# A nanobody on a Mycolicibacterium HNH-motif protein

The surface this nanobody covers consists of one face of a helix, the loop that follows it, and the edges of neighbouring strands. It belongs to an HNH endonuclease signature motif containing protein from Mycolicibacterium, and the sequence shown may be only one domain. All structures and binding effects here are predictions, not measurements, and may be mistaken.

Target: MKSTGFPPLVRTLIYERAAGRCERCDEWASDVELHHRRPRGAGGSRRDDTNVPSNGVALCAACHRTVESHRSKAFDDGWLVRQSQSPKDIPVYRRGEWVLLDDEGFMRFVEVEAS

Starting nanobody: QVQLVESGGGSVQAGGSLRLSCAASGNPLTNYVVGWFRQAPGKEREGVAALSTLLGNTYYADSVKGRFTVSLDNAKNTVYLQMNSLKPEDTALYYCAAHNLDDDDSGRFSWDDAYWGQGTQVTVSA

Structure prediction before any mutation:
């Protein structure tokens, strides 16, 4: 069973956006995998925005583990998205910049104001 | 299912320009990430620039940003690396690599699984 849940076109769009590098640490990819920002939960999820580019990020194994083991900071930085939120509305601190990810595989830079 | 051949290397004085070509055969580069890498003698191979062929996303290492430009010519199935304002520290063997995004059923990406060219030498004299 495939573990990603993203359809082939969506996987392509996420890897296109990543351009061969981890989206968090910016390292050239040696073992990059796809991460759902809003977790699917046990048994998966049938929400319309679970398996779309705004909910997926390409992470190296080390960053993937870090995001999952340091959840409070991951939520603060947008690598995790709460079940009550929509991924396209939550900025992520990607490669040193705050961005909003869209469902077409693009992103735009945003300002995240200090409090 | 793609074969890559680099060309355009050579010797140039500092401040000069070169354009490297990475010509692909076998399949169109329609859903690939293409990377340019370089390795100087006694150093580790490092990534220089990358281009995603479907949407045109690009990336540049800090050491070359503003001086190098990566581009794709779909008609020629060729990726270029335009290198301007060359410095002696740019001297290296330059490789292109292409990773097919359509073949990845595992949800993983690694440059170790890419198609690689044989490299082209760039030498920049002071």
């Amino acid at each position: 069973m495939k573990s990603t849940g993203f359809p082939p076109l969506v996987r392509t769009l996420i890897y296109e956006r990543a351009a061969g590098r981890c989206e968090r640490c910016d390292e050239w990819a040696s073992d990059v995998e796809l991460h759902h920002r809003r977790p699917r939960g046990a048994g998966g999820s049938r929400r319309d925005d679970t398996n779309v580019p705004s909910n997926g990020v390409a992470l190296c194994a080390a960053c993937h583990r870090t995001v999952e083991s340091h959840r409070s900071k991951a939520f603060d930085d947008g690598w995790l998205v709460r079940q009550s939120q929509s991924p396209k509305d939550i900025p992520v601190y990607r490669r040193g910049e705050w961005v909003l990810l869209d469902d077409e595989g693009f992103m735009r830079f945003v300002e995240v104001e200090a409090s | 299912q793609v074969q890559l051949v680099e060309s355009g290397g050579g010797s140039v004085q500092a401040g000069g320009s070169l354009r490297l070509s990475c010509a692909a055969s076998g399949n169109p580069l329609t859903n690939y990430v293409v990377g340019w890498f370089r390795q100087a003698p006694g150093k580790e191979r490092e990534g220089v620039a990358a281009l995603s062929t479907l949407l045109g996303n690009t990336y540049y290492a800090d050491s070359v940003k503003g001086r190098f430009t990566v581009s794709l010519d779909n008609a020629k199935n060729t990726v270029y690396l335009q290198m301007n304002s060359l410095k002696p520290e740019d001297t290296a063997l330059y490789y292109c690599a292409a990773h097919n995004l359509d073949d990845d059923d595992s949800g993983r990406f690694s440059w170790d699984d890419a198609y690689w060219g044989q490299g082209t030498q760039v030498t920049v004299s002071a």

Residues are numbered sequentially along each chain, not by an antibody scheme. At the outset, the binder's CDR2 gathers around the target's helical E16, while CDR3 runs from target Y15 to the loop and strand spanning W28 to E33. Each step mutates the binder and is compared with the reference, the best design up to that point.

## 1. F109V

The predicted effect of F109V is to reduce binding. In the reference, this CDR3 phenylalanine lies against target Y15, G20 and A29, and its main chain hydrogen-bonds to that of target V32. The variant has no reliable placement on the target. Valine is hydrophobic too, but probably too short to fill the ring's space.

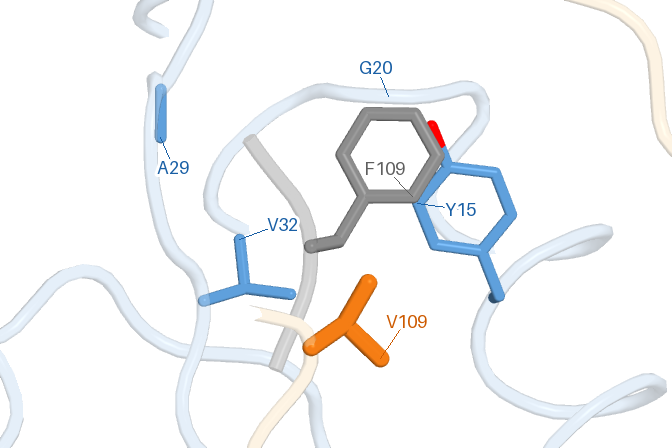
F109V beside target Y15, G20, A29 and V32, with the old side chain gray, the new one orange and target residues blue. Throughout, dashed lines are the polar contacts of just the one model drawn; the text goes by what most predictions agree on, which may be fewer bonds.

## 2. R108P

The computed call for R108P is a loss. The CDR3 arginine forms salt bridges with target D31 and E33 and a backbone hydrogen bond to target Y15. Proline has neither the charge nor a backbone NH, and it constrains the loop. Any of these could explain why the model finds no dependable binding mode.

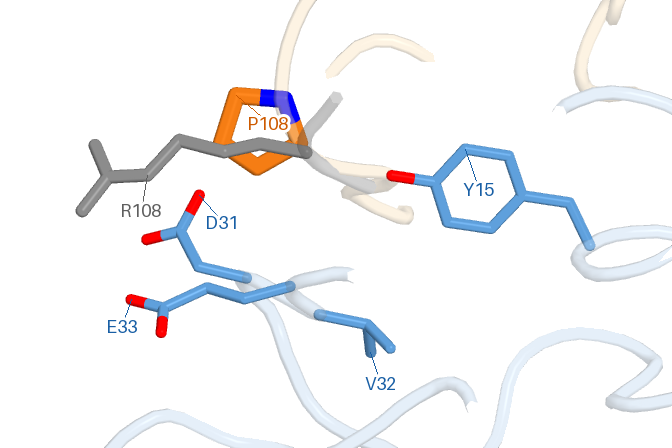
R108P with target Y15, D31, V32 and E33.

## 3. T53Q

Should T53Q be made, recognition is expected to deteriorate sharply. Binder T53, in CDR2, hydrogen-bonds to target E16 through its backbone, and with glutamine the complex becomes uncertain. That bond does not itself require threonine, so the small, branched side chain may serve to shape the turn that presents it.

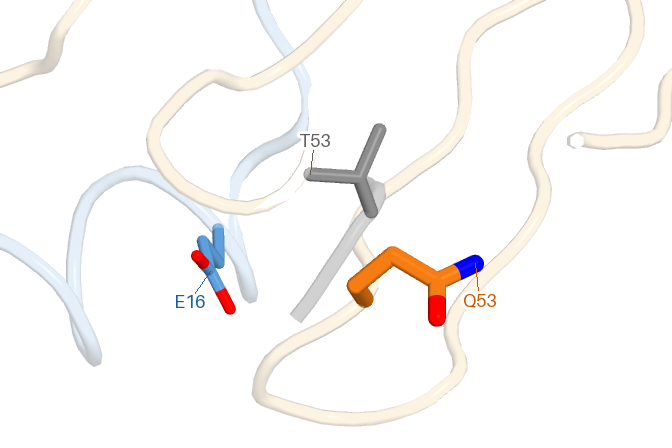
T53Q with target E16.

## 4. L54K

The L54K variant is predicted to bind far less tightly than the reference. This CDR2 leucine rests against target E16 and offers it a backbone hydrogen bond. Lysine might seem a natural partner for glutamate, yet no convincing arrangement emerges. Nonpolar cover for the hydrogen bonds may matter more here than an opposite charge.

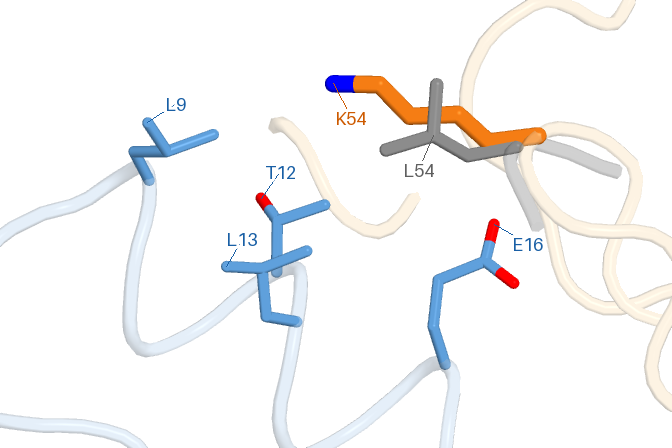
L54K overlaid on the reference pose, with target L9, T12, L13 and E16.

## 5. L55W and F109V

With L55W and F109V together, modelled recognition is much poorer than in the reference. Binder L55, in CDR2, touches target E16 and F106 and bonds to E16 through its backbone; binder F109 supplies the ring discussed above. The variant finds no settled position. Since F109V alone costs less, the bulky tryptophan probably adds harm, although it is not tested separately.

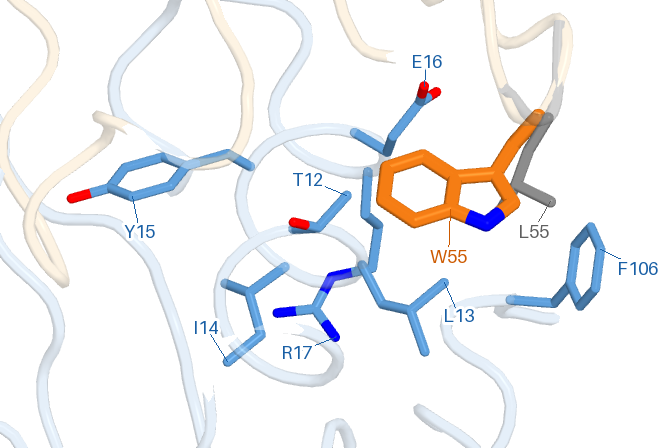
L55W overlaid on the reference pose, with target T12 to R17 and F106.

## 6. W111M

In prediction, the W111M mutant looks like a long step backward. The CDR3 tryptophan lies against target G20, W28 and A29, hydrogen-bonds to the backbone of G20, and pairs main chains with A29. With methionine, the docking is unresolved. A flexible thioether offers neither the broad flat face nor the indole NH, both of which this loop seems to favor.

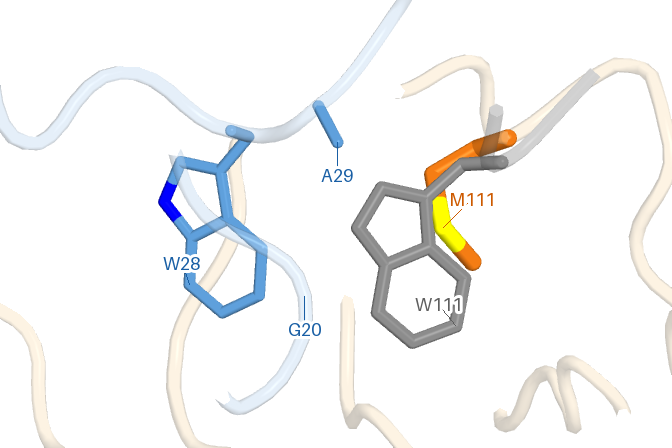
W111M overlaid on the reference pose, with target G20, W28 and A29.

## 7. S52L and D105S

What S52L with D105S does to predicted binding is weaken it greatly. Binder S52, in CDR2, hydrogen-bonds to both the side chain and the backbone of target E16, whereas binder D105, in CDR3, has no lasting contact. No trustworthy complex results. Trading a small hydroxyl for a larger hydrocarbon is the likelier cause, but the two mutations are not separated.

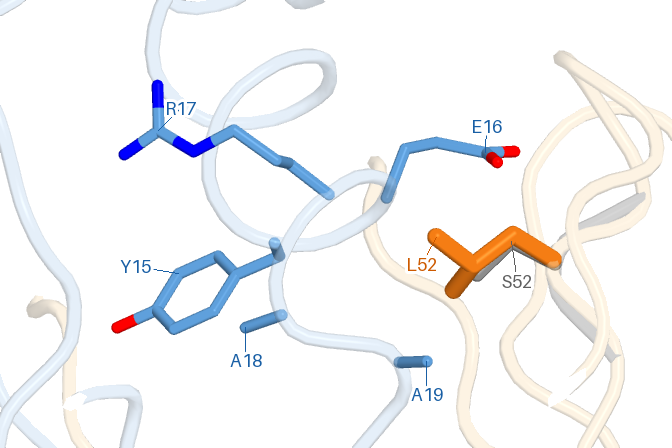
S52L overlaid on the reference pose, with target Y15 to A19.

## 8. F109D

The computed call for F109D is a heavy loss. The ring that meets target Y15, G20 and A29 gives way to a carboxylate, and the binder's position is again undefined. Aspartate fares worse than valine, plausibly because it both leaves space unfilled and puts a charge in a largely nonpolar site.

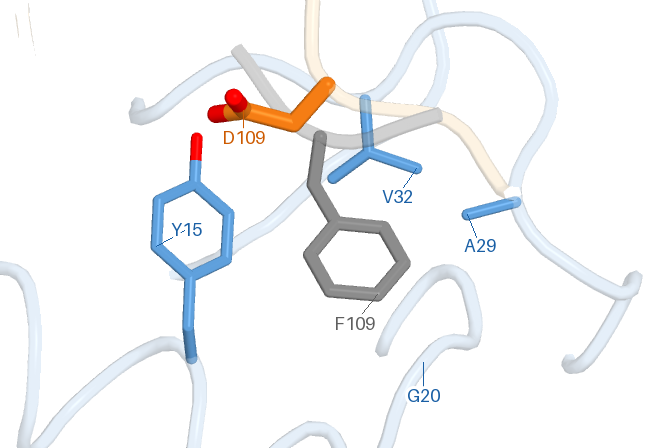
F109D overlaid on the reference pose, with target Y15, G20, A29 and V32.

## 9. S106N and S110I

Should S106N and S110I be made in CDR3, recognition is expected to decline steeply. Binder S106 has no persistent partner, but binder S110 sits against target S30 and hydrogen-bonds to its backbone. The variant cannot be placed with confidence. Isoleucine's lack of a hydroxyl is a reasonable suspect, though asparagine may share responsibility.

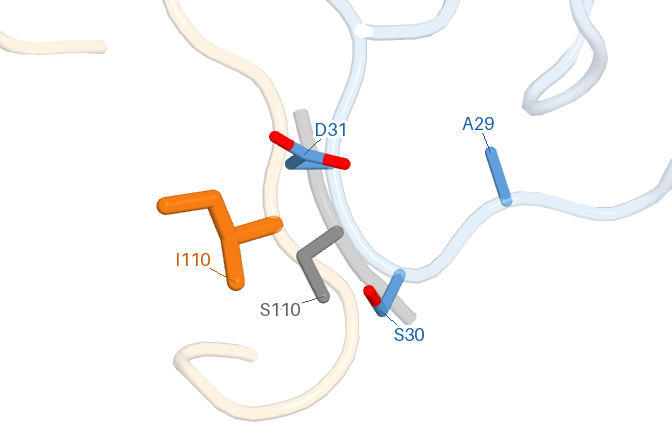
S110I with target A29, S30 and D31.

## 10. N31T

The N31T variant is predicted to bind far more tightly, and becomes the reference. The CDR1 asparagine only grazes target T12, and threonine makes no consistent contact at this stage. Elsewhere, binder N57 gains a hydrogen bond to target E16, while binder D104 loses its backbone bond to target R11. These shifts do not account for so large a gain; an effect on CDR1 shape is possible.

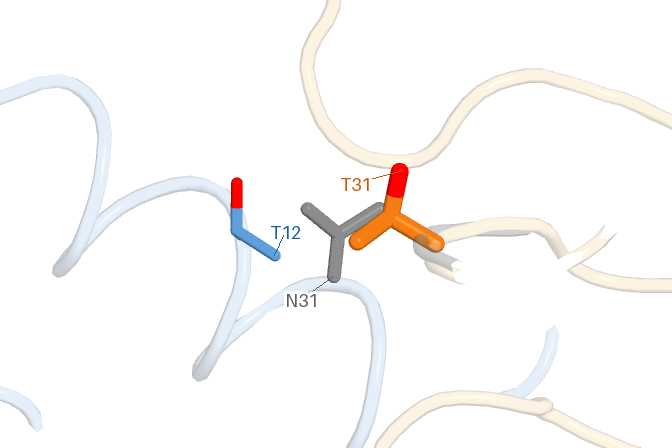
N31T with target T12.

## 11. T30K and H99Y

With T30K in CDR1 and H99Y in CDR3, modelled recognition improves, and both are carried forward. Neither position holds a stable contact before or after. Binder R108 now packs against target E33, and the backbone bond from binder T53 to target E16, present at the start, reappears; the newly gained bond from binder N57 is lost. The benefit seems indirect and cannot be assigned to either mutation.

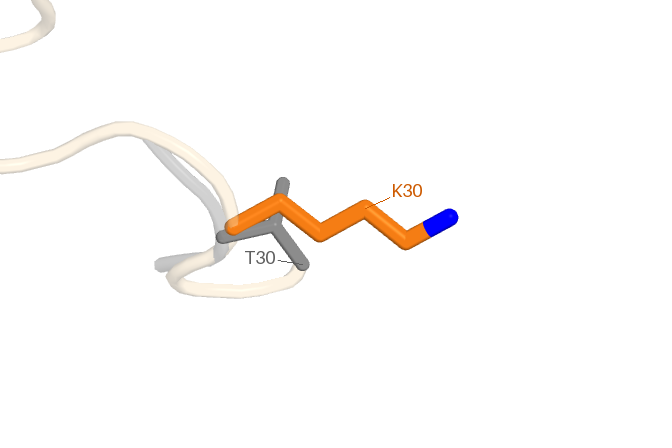
T30K, with no target residue near enough to be drawn.

## 12. Y59I and L101R

The mutant combining Y59I and L101R looks, in the model, like a major setback. Binder Y59, in CDR2, lies against target R21 and W28, and binder L101, in CDR3, against target T12, Y15 and E16. The variant yields no credible binding geometry. Losing the aromatic ring or forcing a long, charged group against the helix could each be responsible.

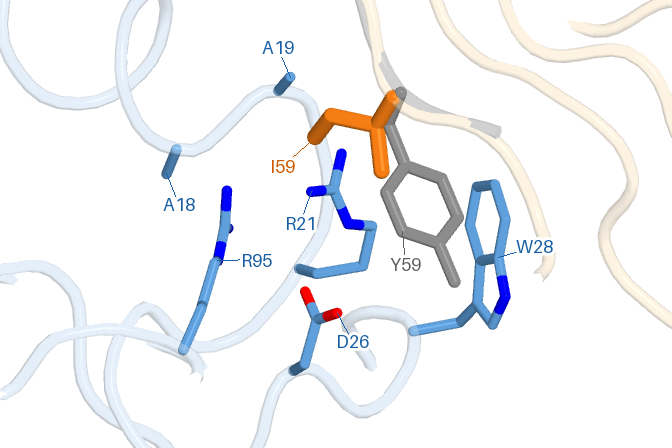
Y59I overlaid on the reference pose, with target A19, R21, D26 and W28 among the residues drawn.

## 13. G107N

The predicted effect of G107N is to cut binding severely. The CDR3 glycine makes a backbone hydrogen bond to target Y15. Asparagine loses it and merely brushes target R11, Y15 and L34. Glycine probably permits a close approach or a backbone conformation that a side chain disrupts.

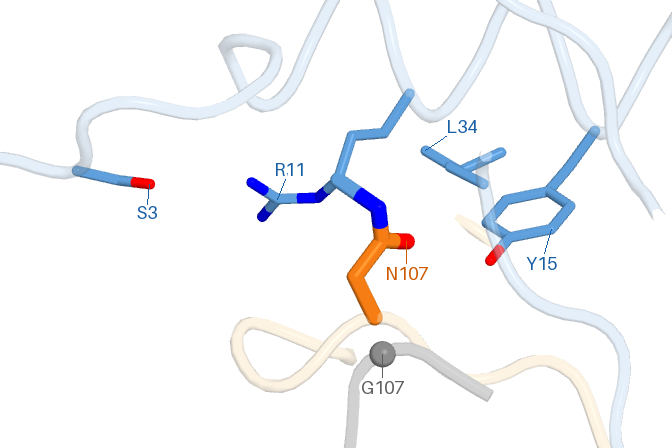
G107N with target S3, R11, Y15 and L34.

## 14. N57F

The computed call for N57F is a gain, and the variant becomes the reference. The CDR2 asparagine hydrogen-bonds to the backbone of target E16. Phenylalanine gives up that bond but packs against target E16 and R17 in the helix and G105, F106 and M107 in a strand. Binder L55 also reaches target G105. Covering this partly hydrophobic surface apparently outweighs the lost polar interaction.

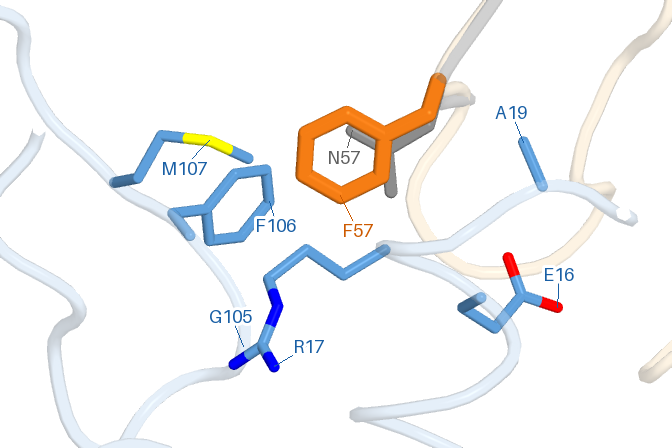
N57F with target E16, R17, A19, G105, F106 and M107.

## 15. S106T

Should S106T be made, recognition is expected to continue about unaltered, so the reference stands. The CDR3 serine has no regular contact, whereas threonine makes a backbone hydrogen bond to target R11. Such a peripheral bond may do little more than replace one to water.

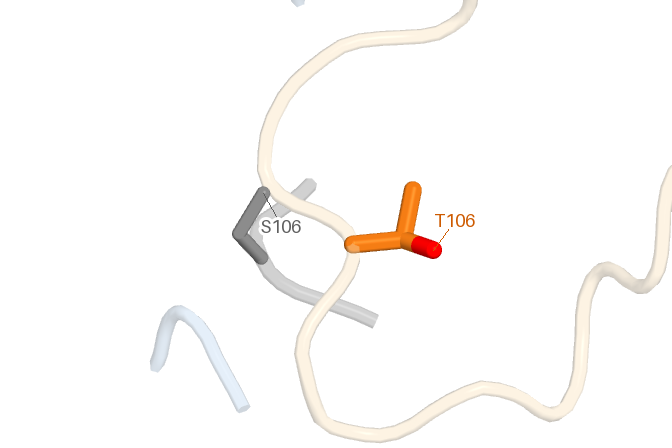
S106T, with no target residue close enough to be shown.

## What the target wants from a binder

The best design is that of step 14, carrying T30K, N31T, N57F and H99Y. Its predicted binding is far better than at the start, and its interface is modelled with confidence, with binder T31 now resting against target T12.

Final nanobody: QVQLVESGGGSVQAGGSLRLSCAASGNPLKTYVVGWFRQAPGKEREGVAALSTLLGFTYYADSVKGRFTVSLDNAKNTVYLQMNSLKPEDTALYYCAAYNLDDDDSGRFSWDDAYWGQGTQVTVSA

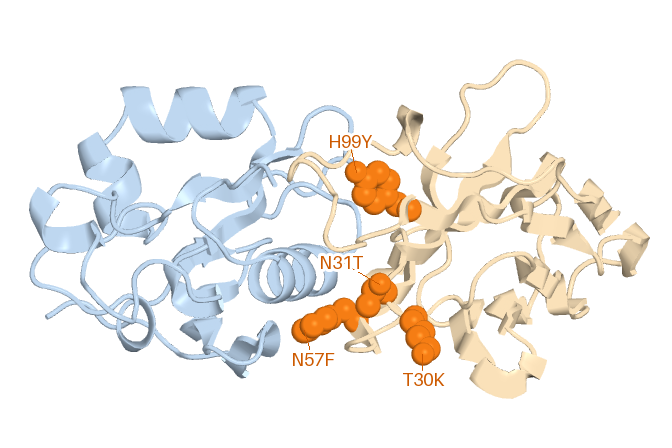
The final complex, with the target pale blue, the binder pale orange and the side chains that differ from the start as orange spheres.

Around target E16, the predictions favor a CDR2 turn that supplies several hydrogen bonds, with small polar residues at binder positions 52 and 53 and leucines at 54 and 55. Beside it, phenylalanine at binder position 57 spans the target's helix and strand.

In CDR3, they favor large aromatics at 109 and 111 against the target loop, arginine at 108 for target D31 and E33, and glycine at 107 beside target Y15. Threonine is preferred to asparagine at binder position 31, for unclear reasons. Evidence for binder S52, L55, Y59, L101 and S110, and for the K30 and Y99 pair, is less direct because each is changed only alongside another residue.

The changes to avoid, on these predictions, are shrinking the CDR3 aromatics, placing charge at binder positions 54 or 109, putting proline at 108, and enlarging the small residues that bring the binder's backbone close to the target.